Mutating a nanobody against a calcineurin-like phosphoesterase

The target was a calcineurin-like phosphoesterase domain-containing protein from Bacteroidota, possibly just one domain of it: MIAGKTKFLCLNTNALESDYSNPVPDFSFIEQERQKDITRFEQTVVVMHARPTSDQFNNNVASVFQYSIKQFPNLLYCTNGHDHIYQKEDIFKDGIIYYGTPNIGKRQFLIFTITKDHYTHELVSY

The starting binder was this nanobody, numbered sequentially along the chain: QVQLVESGGGLVQVGGSLRLSCVVSGSDINLYAVGWYRQAPGKRREMVADINFLGRTYYAGSVKGRFTISRDNAKKTSYLQMNNVKPEDTGVYYCRLVTGRVYWGQGTQVTVSS

Modelled complex:
């Protein structure tokens, strides 16, 4: 999905949904999305279910996943659901921050503001 | 301080061949995508060729079968072999490295003369 010049790469990363016909993460899909409309986006945000290192991520391919998404231009940040708590971590020590989103039961949500080459985030409590 | 320096451009006759090089300093290229783009006067910069971190290649339809992208990770270098060049291949050729950030070289001029 492209909004303005930003590609939102939405990935299934829950290994419990993996099977012989539907690998998770689907690296063929990731590569297809990298090539699709390659000149129409200048920055990237990855949205996923389970984050790398989580128990529902296929951690045998974590480093391939890391490098696959870093082939996208100006990867700003990653965000994941699943864990239901606010988290902020540079998982691979490469400057790419993974943001875990809180669940609605904590009366919190994240706002990301994306500009050219930059982003900010805010955890809002209500 | 990642720098990309293109070389190998110049004047080439229609039907001729030319090999462009892109040397990267300040980073290796082992795990990153490298691309070649070109820009003719008054036109937008367009993708010519791309090679992913595993060596899979992609080409614009206008150059497929004539151009070959390759990489030599030990030399931190990508090559664009241009065969059977046409007048429409004239332009400034830019190397692109993607590491989660995008880096561009300053470009090398290719001019195809009849």
């Amino acid at each position: 999905m492209i909004a303005g010049k930003t590609k939102f790469l939405c990935l299934n990363t829950n290994a419990l949904e993996s099977d012989y016909s539907n690998p998770v993460p689907d690296f063929s899909f990731i590569e297809q999305e990298r090539q699709k409309d390659i000149t129409r986006f200048e920055q990237t945000v990855v949205v996923m279910h389970a984050r790398p290192t989580s128990d529902q991520f296929n951690n045998n391919v974590a480093s391939v996943f890391q490098y696959s998404i870093k082939q996208f231009p100006n990867l700003l940040y990653c965000t994941n659901g699943h864990d239901h708590i606010y988290q902020k971590e540079d998982i691979f020590k490469d400057g790419i921050i993974y943001y875990g989103t809180p669940n609605i039961g904590k009366r919190q949500f994240l706002i990301f503001t994306i500009t050219k080459d930059h982003y900010t985030h805010e955890l809002v409590s209500y | 301080q990642v720098q990309l320096v293109e070389s190998g451009g110049g004047l080439v006759q229609v039907g001729g061949s030319l090999r462009l090089s892109c040397v990267v300093s300040g980073s290796d290229i082992n795990l990153y995508a490298v691309g070649w783009y070109r820009q003719a006067p008054g036109k937008r910069r367009e993708m010519v060729a791309d090679i992913n971190f595993l060596g899979r290649t992609y080409y614009a339809g206008s150059v497929k079968g004539r151009f070959t992208i390759s990489r030599d990770n030990a030399k931190k270098t990508s090559y664009l072999q241009m065969n059977n060049v046409k007048p429409e291949d004239t332009g400034v050729y830019y190397c692109r490295l993607v590491t989660g950030r995008v880096y561009w070289g300053q470009g090398t001029q290719v001019t195809v003369s009849s």

All structures and binding changes here were computed by a predictive model, not measured.

The first mutant, V102A, ranked far lower than the starting design. In the binder's CDR3 loop, V102 had rested against the target's P73 while its backbone hydrogen-bonded to the target's N74. With alanine there, the complex could not be modelled with confidence. Valine's branched side chain probably supplied a nonpolar contact with the proline ring that a lone methyl group could not.

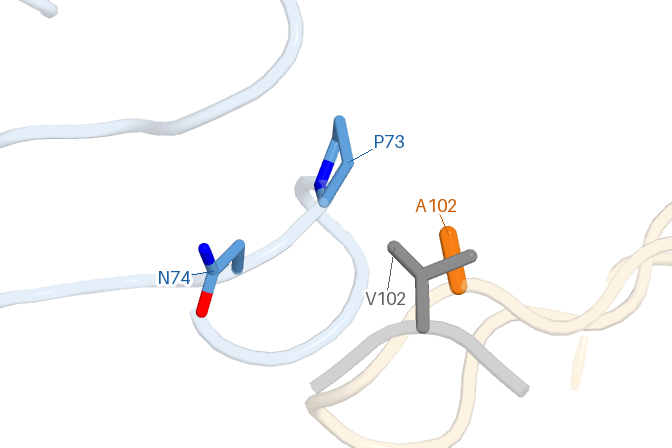
V102A beside the target's P73 and N74, with the old side chain in gray, the new one in orange and target residues in blue. Dashes in these pictures mark polar contacts in a single prediction; the text counts only contacts that most of the models share.

N30S+L31F, a pair of mutations in CDR1, gave a better predicted binder and became the running best. Position 30 had no consistent contact with the target as either asparagine or serine. At position 31, phenylalanine took over leucine's place against Y67, on a target helix. An aromatic ring is a plausible partner for tyrosine, but the two mutations arrived together, so neither could be credited alone.

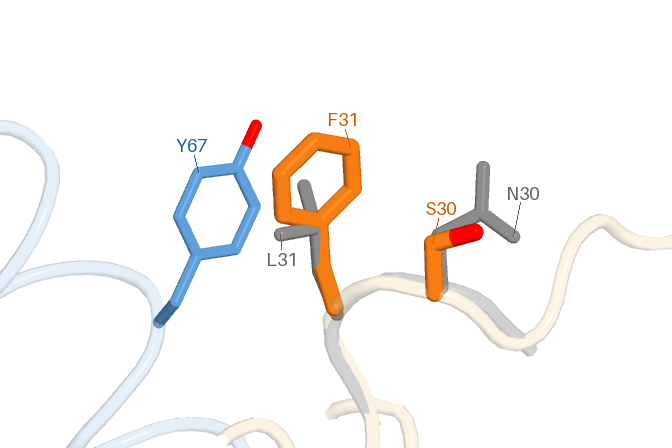
N30S+L31F, shown with the target's Y67.

N52D was predicted to diminish binding sharply. The binder's N52, in CDR2, had lain against the target's E31 and hydrogen-bonded to it, and the mutant had no reliable placement on the target. Aspartate is nearly the same shape as asparagine, but it swaps a hydrogen-bond donor for a negative charge, which the neighboring glutamate would likely repel.

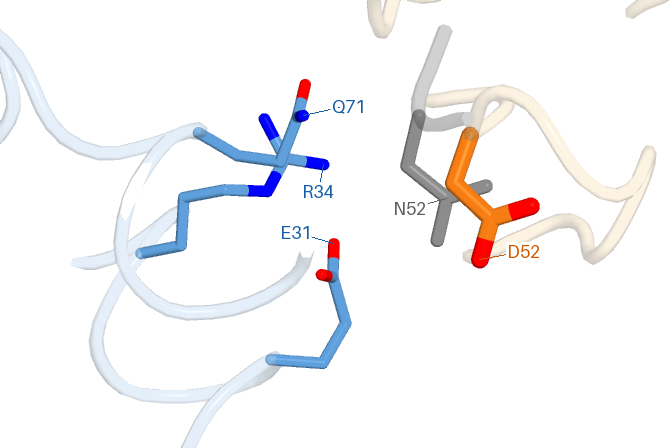
N52D with the target's E31, R34 and Q71.

R96H ranked well below the running best. The arginine, at the base of CDR3, had only grazed the target's I38 and P73, and histidine made no lasting contact at all. Elsewhere, the binder's Y37 settled against the target's I38, and the binder's D50 against the target's Q35. These contacts did not explain so large a drop.

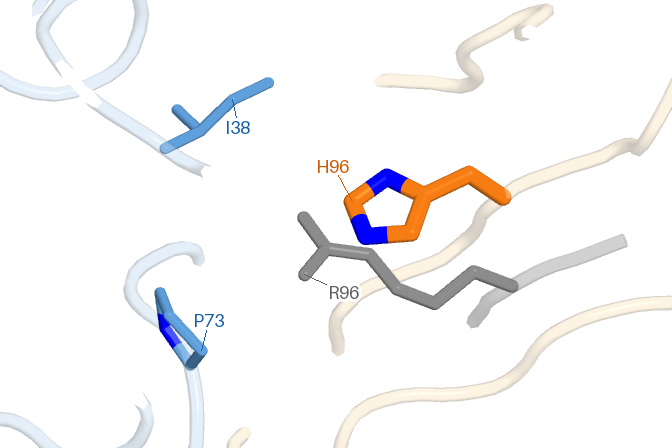
R96H near the target's I38 and P73.

Y58E was expected to be a much weaker binder. In CDR2, Y58 had hydrogen-bonded to the target's E31 and leaned on both E31 and Q35 of that helix. The model found no convincing arrangement for the mutant. Glutamate removed a broad ring and put a negative charge near the target's own, and either could have done the damage.

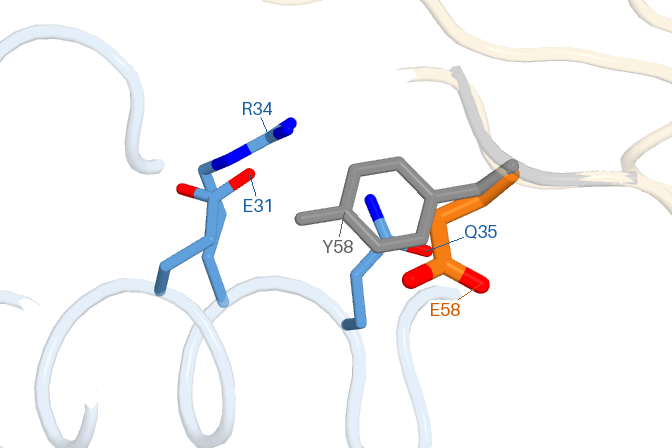
Y58E laid onto the earlier design's pose, with the target's E31, R34 and Q35.

Y32W+R96D also made a far poorer predicted binder, with no dependable model of the complex. Both of the original residues had been marginal contacts: Y32 in CDR1 brushed the target's Y67 and K70, and R96 brushed its I38 and P73. Tryptophan added bulk and aspartate reversed a charge, but their effects could not be separated.

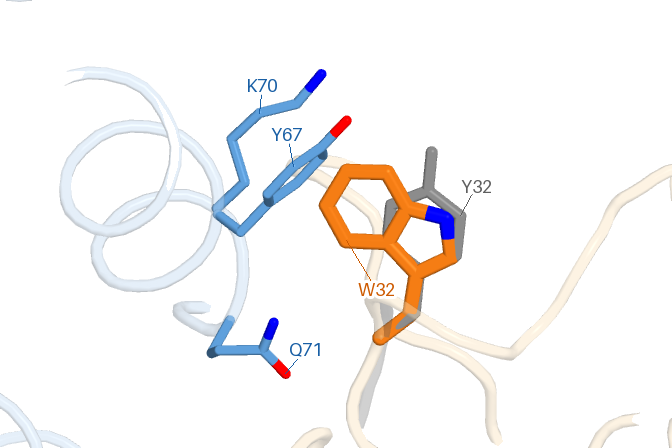
Y32W, one mutation of the pair, with the target's Y67, K70 and Q71.

The CDR3 double mutant G100D+V102L ranked far lower, and its position on the target was uncertain. The binder's G100 had made backbone-to-backbone hydrogen bonds with the target's K70, N74 and L75, where a helix runs into a loop, and V102 had sat against the target's P73. Such close backbone pairing may leave little room for an aspartate, although the longer leucine could also have been a poor fit.

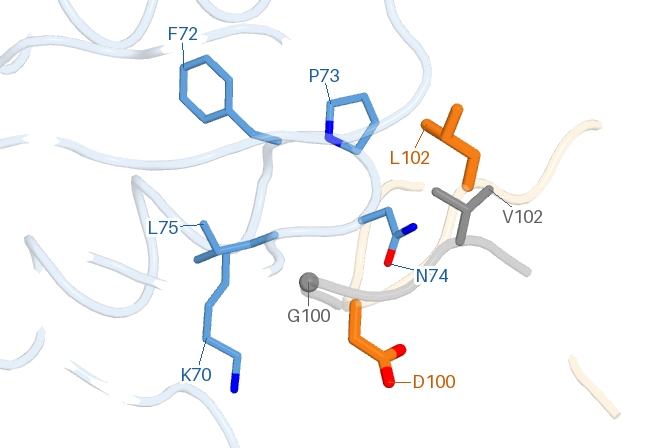
G100D+V102L with the target's K70, F72, P73, N74 and L75.

G100Y on its own was predicted to diminish binding greatly. The backbone hydrogen bonds to the target's K70, N74 and L75 disappeared, leaving the tyrosine just skimming N74. The binder's V102 lost its backbone bond to N74 too, while the framework's Y37 picked up a contact with the target's T39. Having no side chain, glycine can approach closely and adopt backbone angles that other residues resist, which was probably what this loop needed.

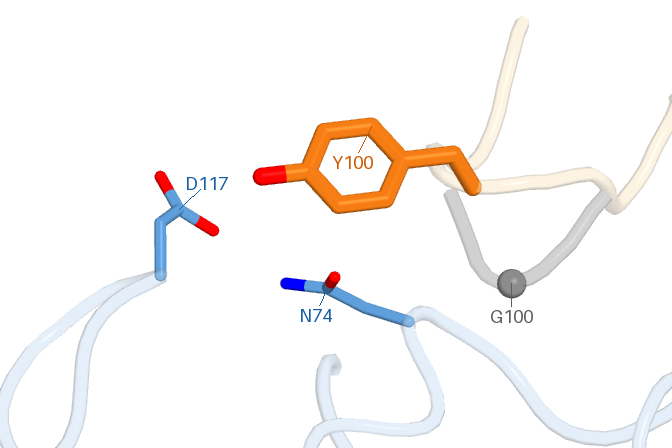
G100Y, with the old binder laid onto the new pose and the target's N74 and D117 drawn.

N52H+V98Y was expected to be a far weaker binder than the running best. It replaced the asparagine bonded to the target's E31 along with a CDR3 valine that nestled against the target's Q71 and F72. No trustworthy complex emerged. Both new side chains were larger rings, so crowding at either site was a reasonable guess.

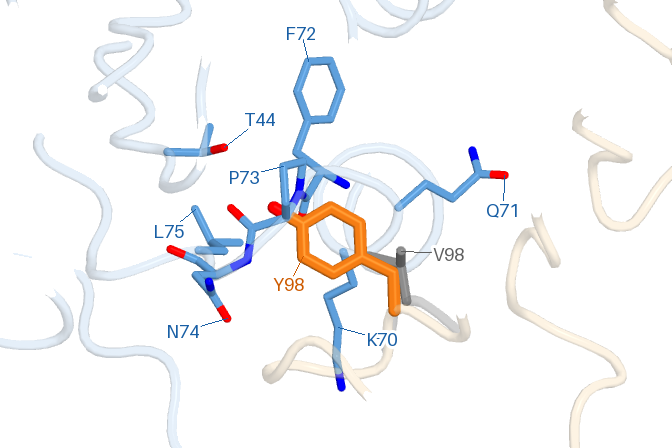
V98Y from this pair, laid onto the earlier design's pose, with the target's T44 and K70 through L75.

F31S ranked much lower. The binder's phenylalanine had lain against the target's Y67, and with serine in its place the model could not settle on a binding arrangement. Since leucine had also made this contact, the likely requirement was a nonpolar surface to cover the tyrosine, something a small polar side chain could not offer.

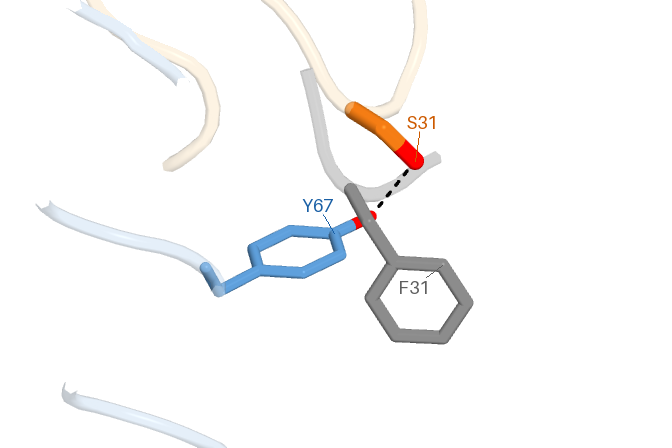
F31S next to the target's Y67.

R96F was a poorer predicted binder, though the drop was less severe than with histidine. Phenylalanine pressed against the target's I38, which arginine had hardly reached. The binder's Y37 also gained contacts with the target's I38 and T39, including a hydrogen bond to the I38 backbone. However, the binder's A33 left the target's Q71, its D50 lost the hydrogen bond to Q35, and its G100 lost the backbone bond to L75. The new nonpolar contact seemed to come at the expense of the fit elsewhere.

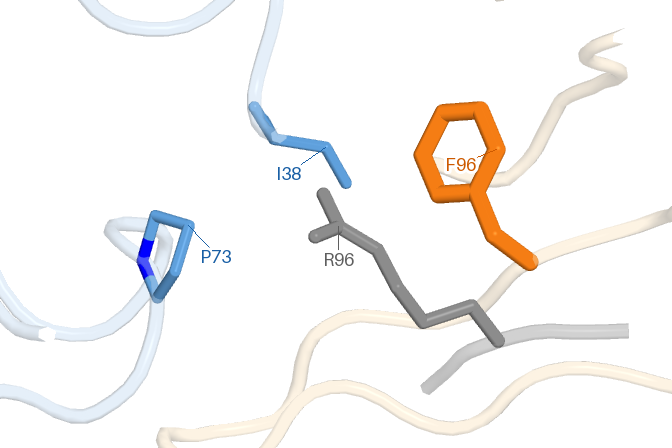
R96F with the target's I38 and P73.

F31V+D50I was predicted to diminish binding heavily, and it yielded no credible complex. Valine shrank the side chain facing the target's Y67. Isoleucine removed the CDR2 aspartate that had formed a salt bridge with the target's R34 and a hydrogen bond with its Q35. Leaving those polar groups facing a hydrocarbon would plausibly be costly, but D50I was not tested alone.

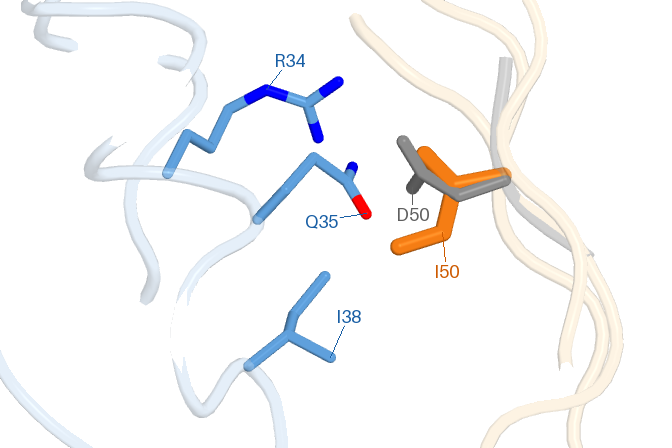
D50I from this pair, laid onto the earlier design's pose, with the target's R34, Q35 and I38.

N52S ranked higher and became the running best, joining N30S+L31F. Serine gave up asparagine's hydrogen bond and close contact with the target's E31, and only lightly touched the target's E31, R34 and Q71. The contacts alone did not account for the gain. One reading, consistent with the aspartate and histidine mutants, was that this spot suited a small, uncharged side chain.

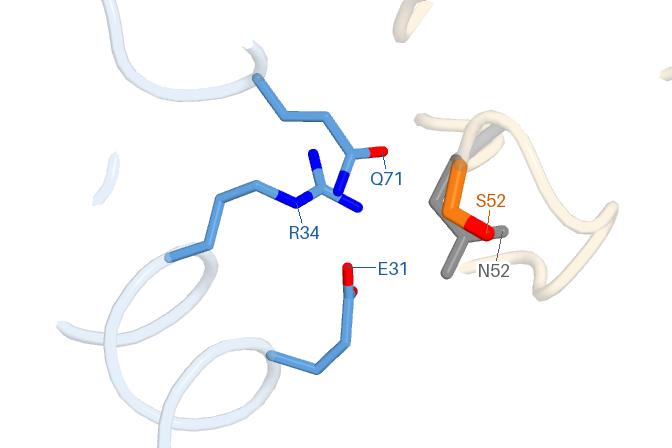
N52S among the target's E31, R34 and Q71.

R96Y was expected to be a much weaker binder than the new running best. Like phenylalanine, tyrosine turned a faint contact with the target's I38 into a firm one. The binder's F31 gained backbone hydrogen bonds to the target's Y67 and Q71, but the binder's A33 shifted from Q71 to R34, its framework M47 came off I38, and its D50 lost the bond to Q35. Arginine may have mattered more for holding the nanobody in the right shape or orientation than for any direct contact.

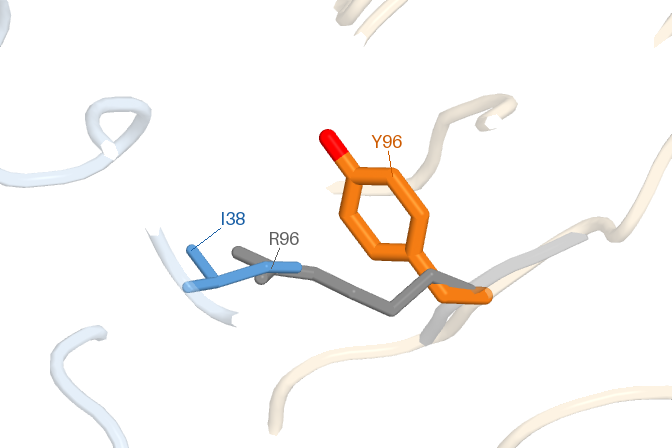
R96Y and the target's I38, with the old binder laid onto the new pose.

A33L+V98Q ranked far below the running best, and the model could not place it reliably. The binder's A33, in CDR1, and V98, in CDR3, had both sat against the target's Q71, with V98 also reaching F72. Both replacements were longer, and glutamine was polar as well. They may have overfilled the space around Q71, though either could have been responsible.

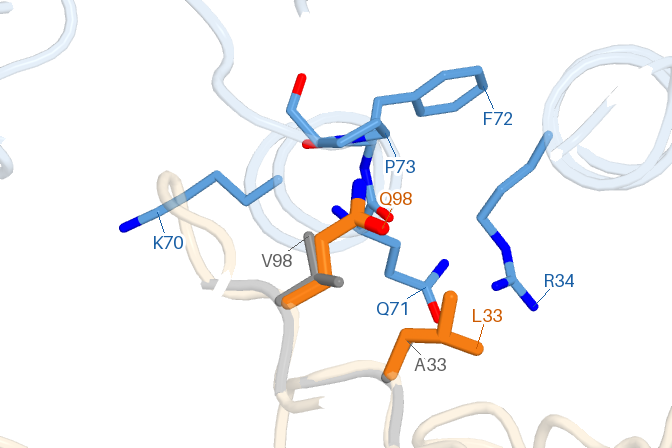
A33L+V98Q laid onto the earlier design's pose, with the target's R34 and K70 through P73.

The single mutation V98L likewise gave a much poorer predicted binder. Valine's contacts with the target's Q71 and F72 gave way to an unresolved interface. Leucine is just as nonpolar, but is a carbon larger and branches farther from the backbone. Together with the tyrosine and glutamine mutants, this suggested a tight space in which shape mattered.

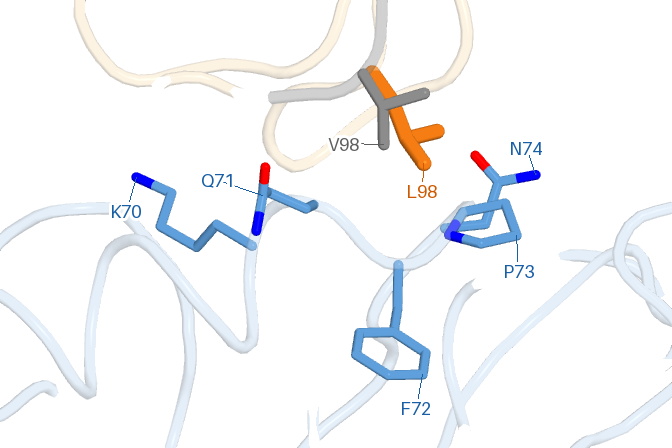
V98L laid onto the earlier design's pose, with the target's K70 through N74.

Y32A was predicted to boost binding, and it was carried forward into the running best. The CDR1 tyrosine had made only a glancing contact with the target's K70, and alanine made an equally faint one with the target's Q71. No substantial new contact explained the improvement. Removing a bulky ring that contributed little may have let the neighboring binder residues F31 and A33 sit more comfortably.

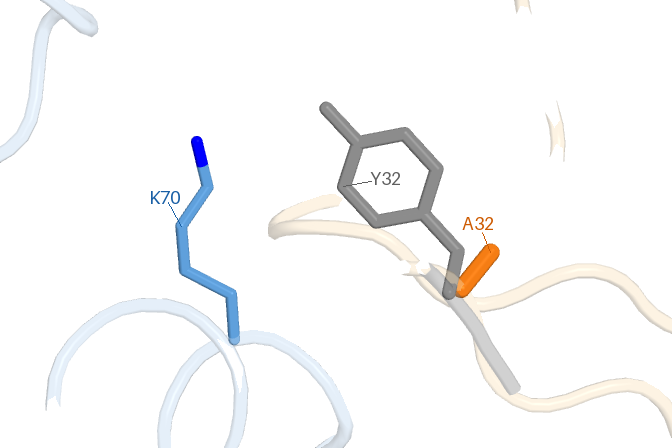
Y32A near the target's K70.

F31V+Y58F ranked about level with the running best, which was kept. Valine still met the target's Y67. Phenylalanine at 58 stayed against the target's Q35 but, lacking a hydroxyl, lost the hydrogen bond to its E31. The binder's F53 gained contacts with the target's V64 and S68, while the binder's M47 lost touch with I38. The ring at 58 thus seemed more important than its hydroxyl, and the tolerance of valine here pointed toward D50I as the likelier problem in F31V+D50I.

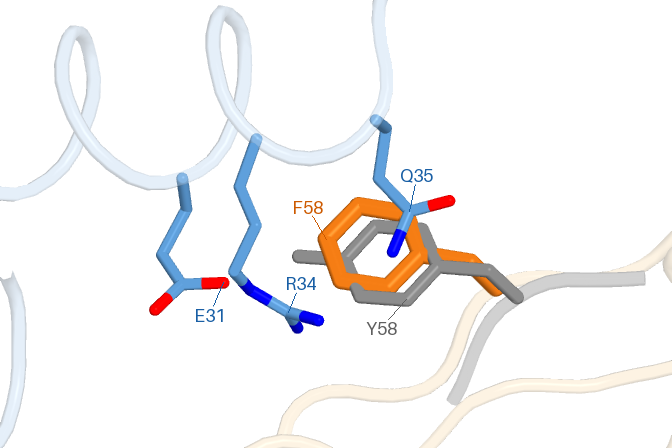
Y58F from this pair, with the target's E31, R34 and Q35.

F31L+T99Y left predicted binding essentially unchanged and was not adopted. Leucine, the original residue at 31, held the contact with the target's Y67. In CDR3, tyrosine lay against the target's K70, which threonine had scarcely touched. An aromatic ring can rest well along a lysine's hydrocarbon stem, but the pair brought no net gain, and opposing effects could not be ruled out.

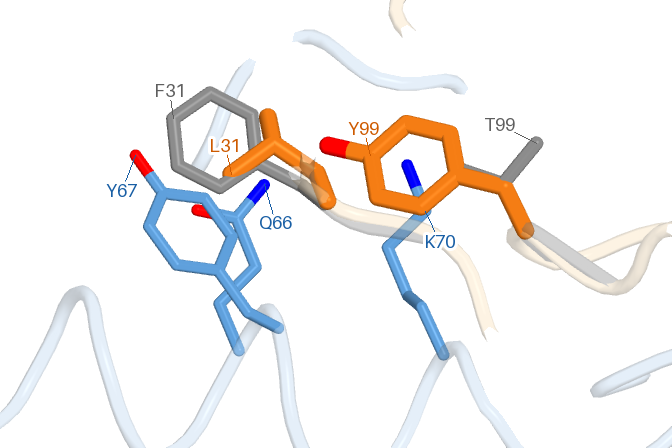
F31L+T99Y with the target's Q66, Y67 and K70.

The best design overall carried N30S+L31F+Y32A+N52S. It ranked far higher than the starting nanobody, and its interface was predicted with confidence.

Its sequence was: QVQLVESGGGLVQVGGSLRLSCVVSGSDISFAAVGWYRQAPGKRREMVADISFLGRTYYAGSVKGRFTISRDNAKKTSYLQMNNVKPEDTGVYYCRLVTGRVYWGQGTQVTVSS

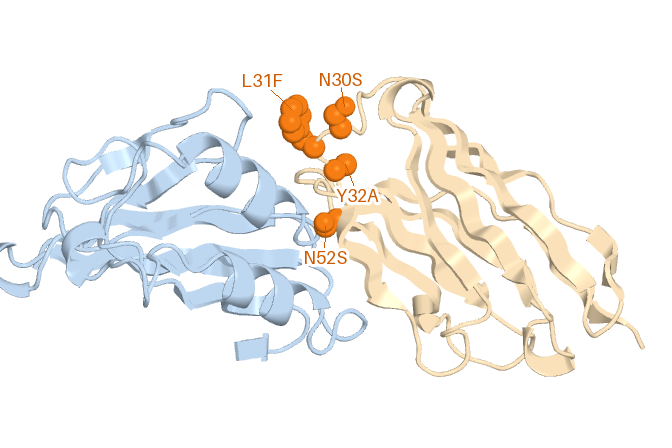
The whole final complex, with the target in pale blue, the binder in pale orange and the side chains that differ from the start as orange spheres.

Around the target's Y67 to L75, the predictions favored nonpolar side chains and a close backbone fit. Binder position 31 needed a hydrophobic partner for Y67, with phenylalanine, leucine and valine all workable and serine disfavored. The binder's F53 and A33, neither mutated alone, also sat on this helix, and both touched the target's Q71. In CDR3, the model preferred valine at 98 against the target's Q71 and F72, glycine at 100 for backbone bonding to K70, N74 and L75, and valine at 102 against P73.

On the target's other helix, the predictions favored keeping the binder's D50 opposite R34 and Q35, although the evidence came from a double mutant. They also favored an aromatic ring at binder position 58 against Q35, and a small, neutral serine at 52 near the target's E31. The binder's M47 covered the target's I38 in the final model, and arginine was preferred at binder position 96 despite its slight contact.

The changes to avoid, by these predictions, were acidic side chains near the target's E31, extra bulk at binder positions 98 and 100, trimming V102 and replacing R96. Added contacts did not reliably help, and the two single mutations that improved predicted binding, N52S and Y32A, both made a side chain smaller.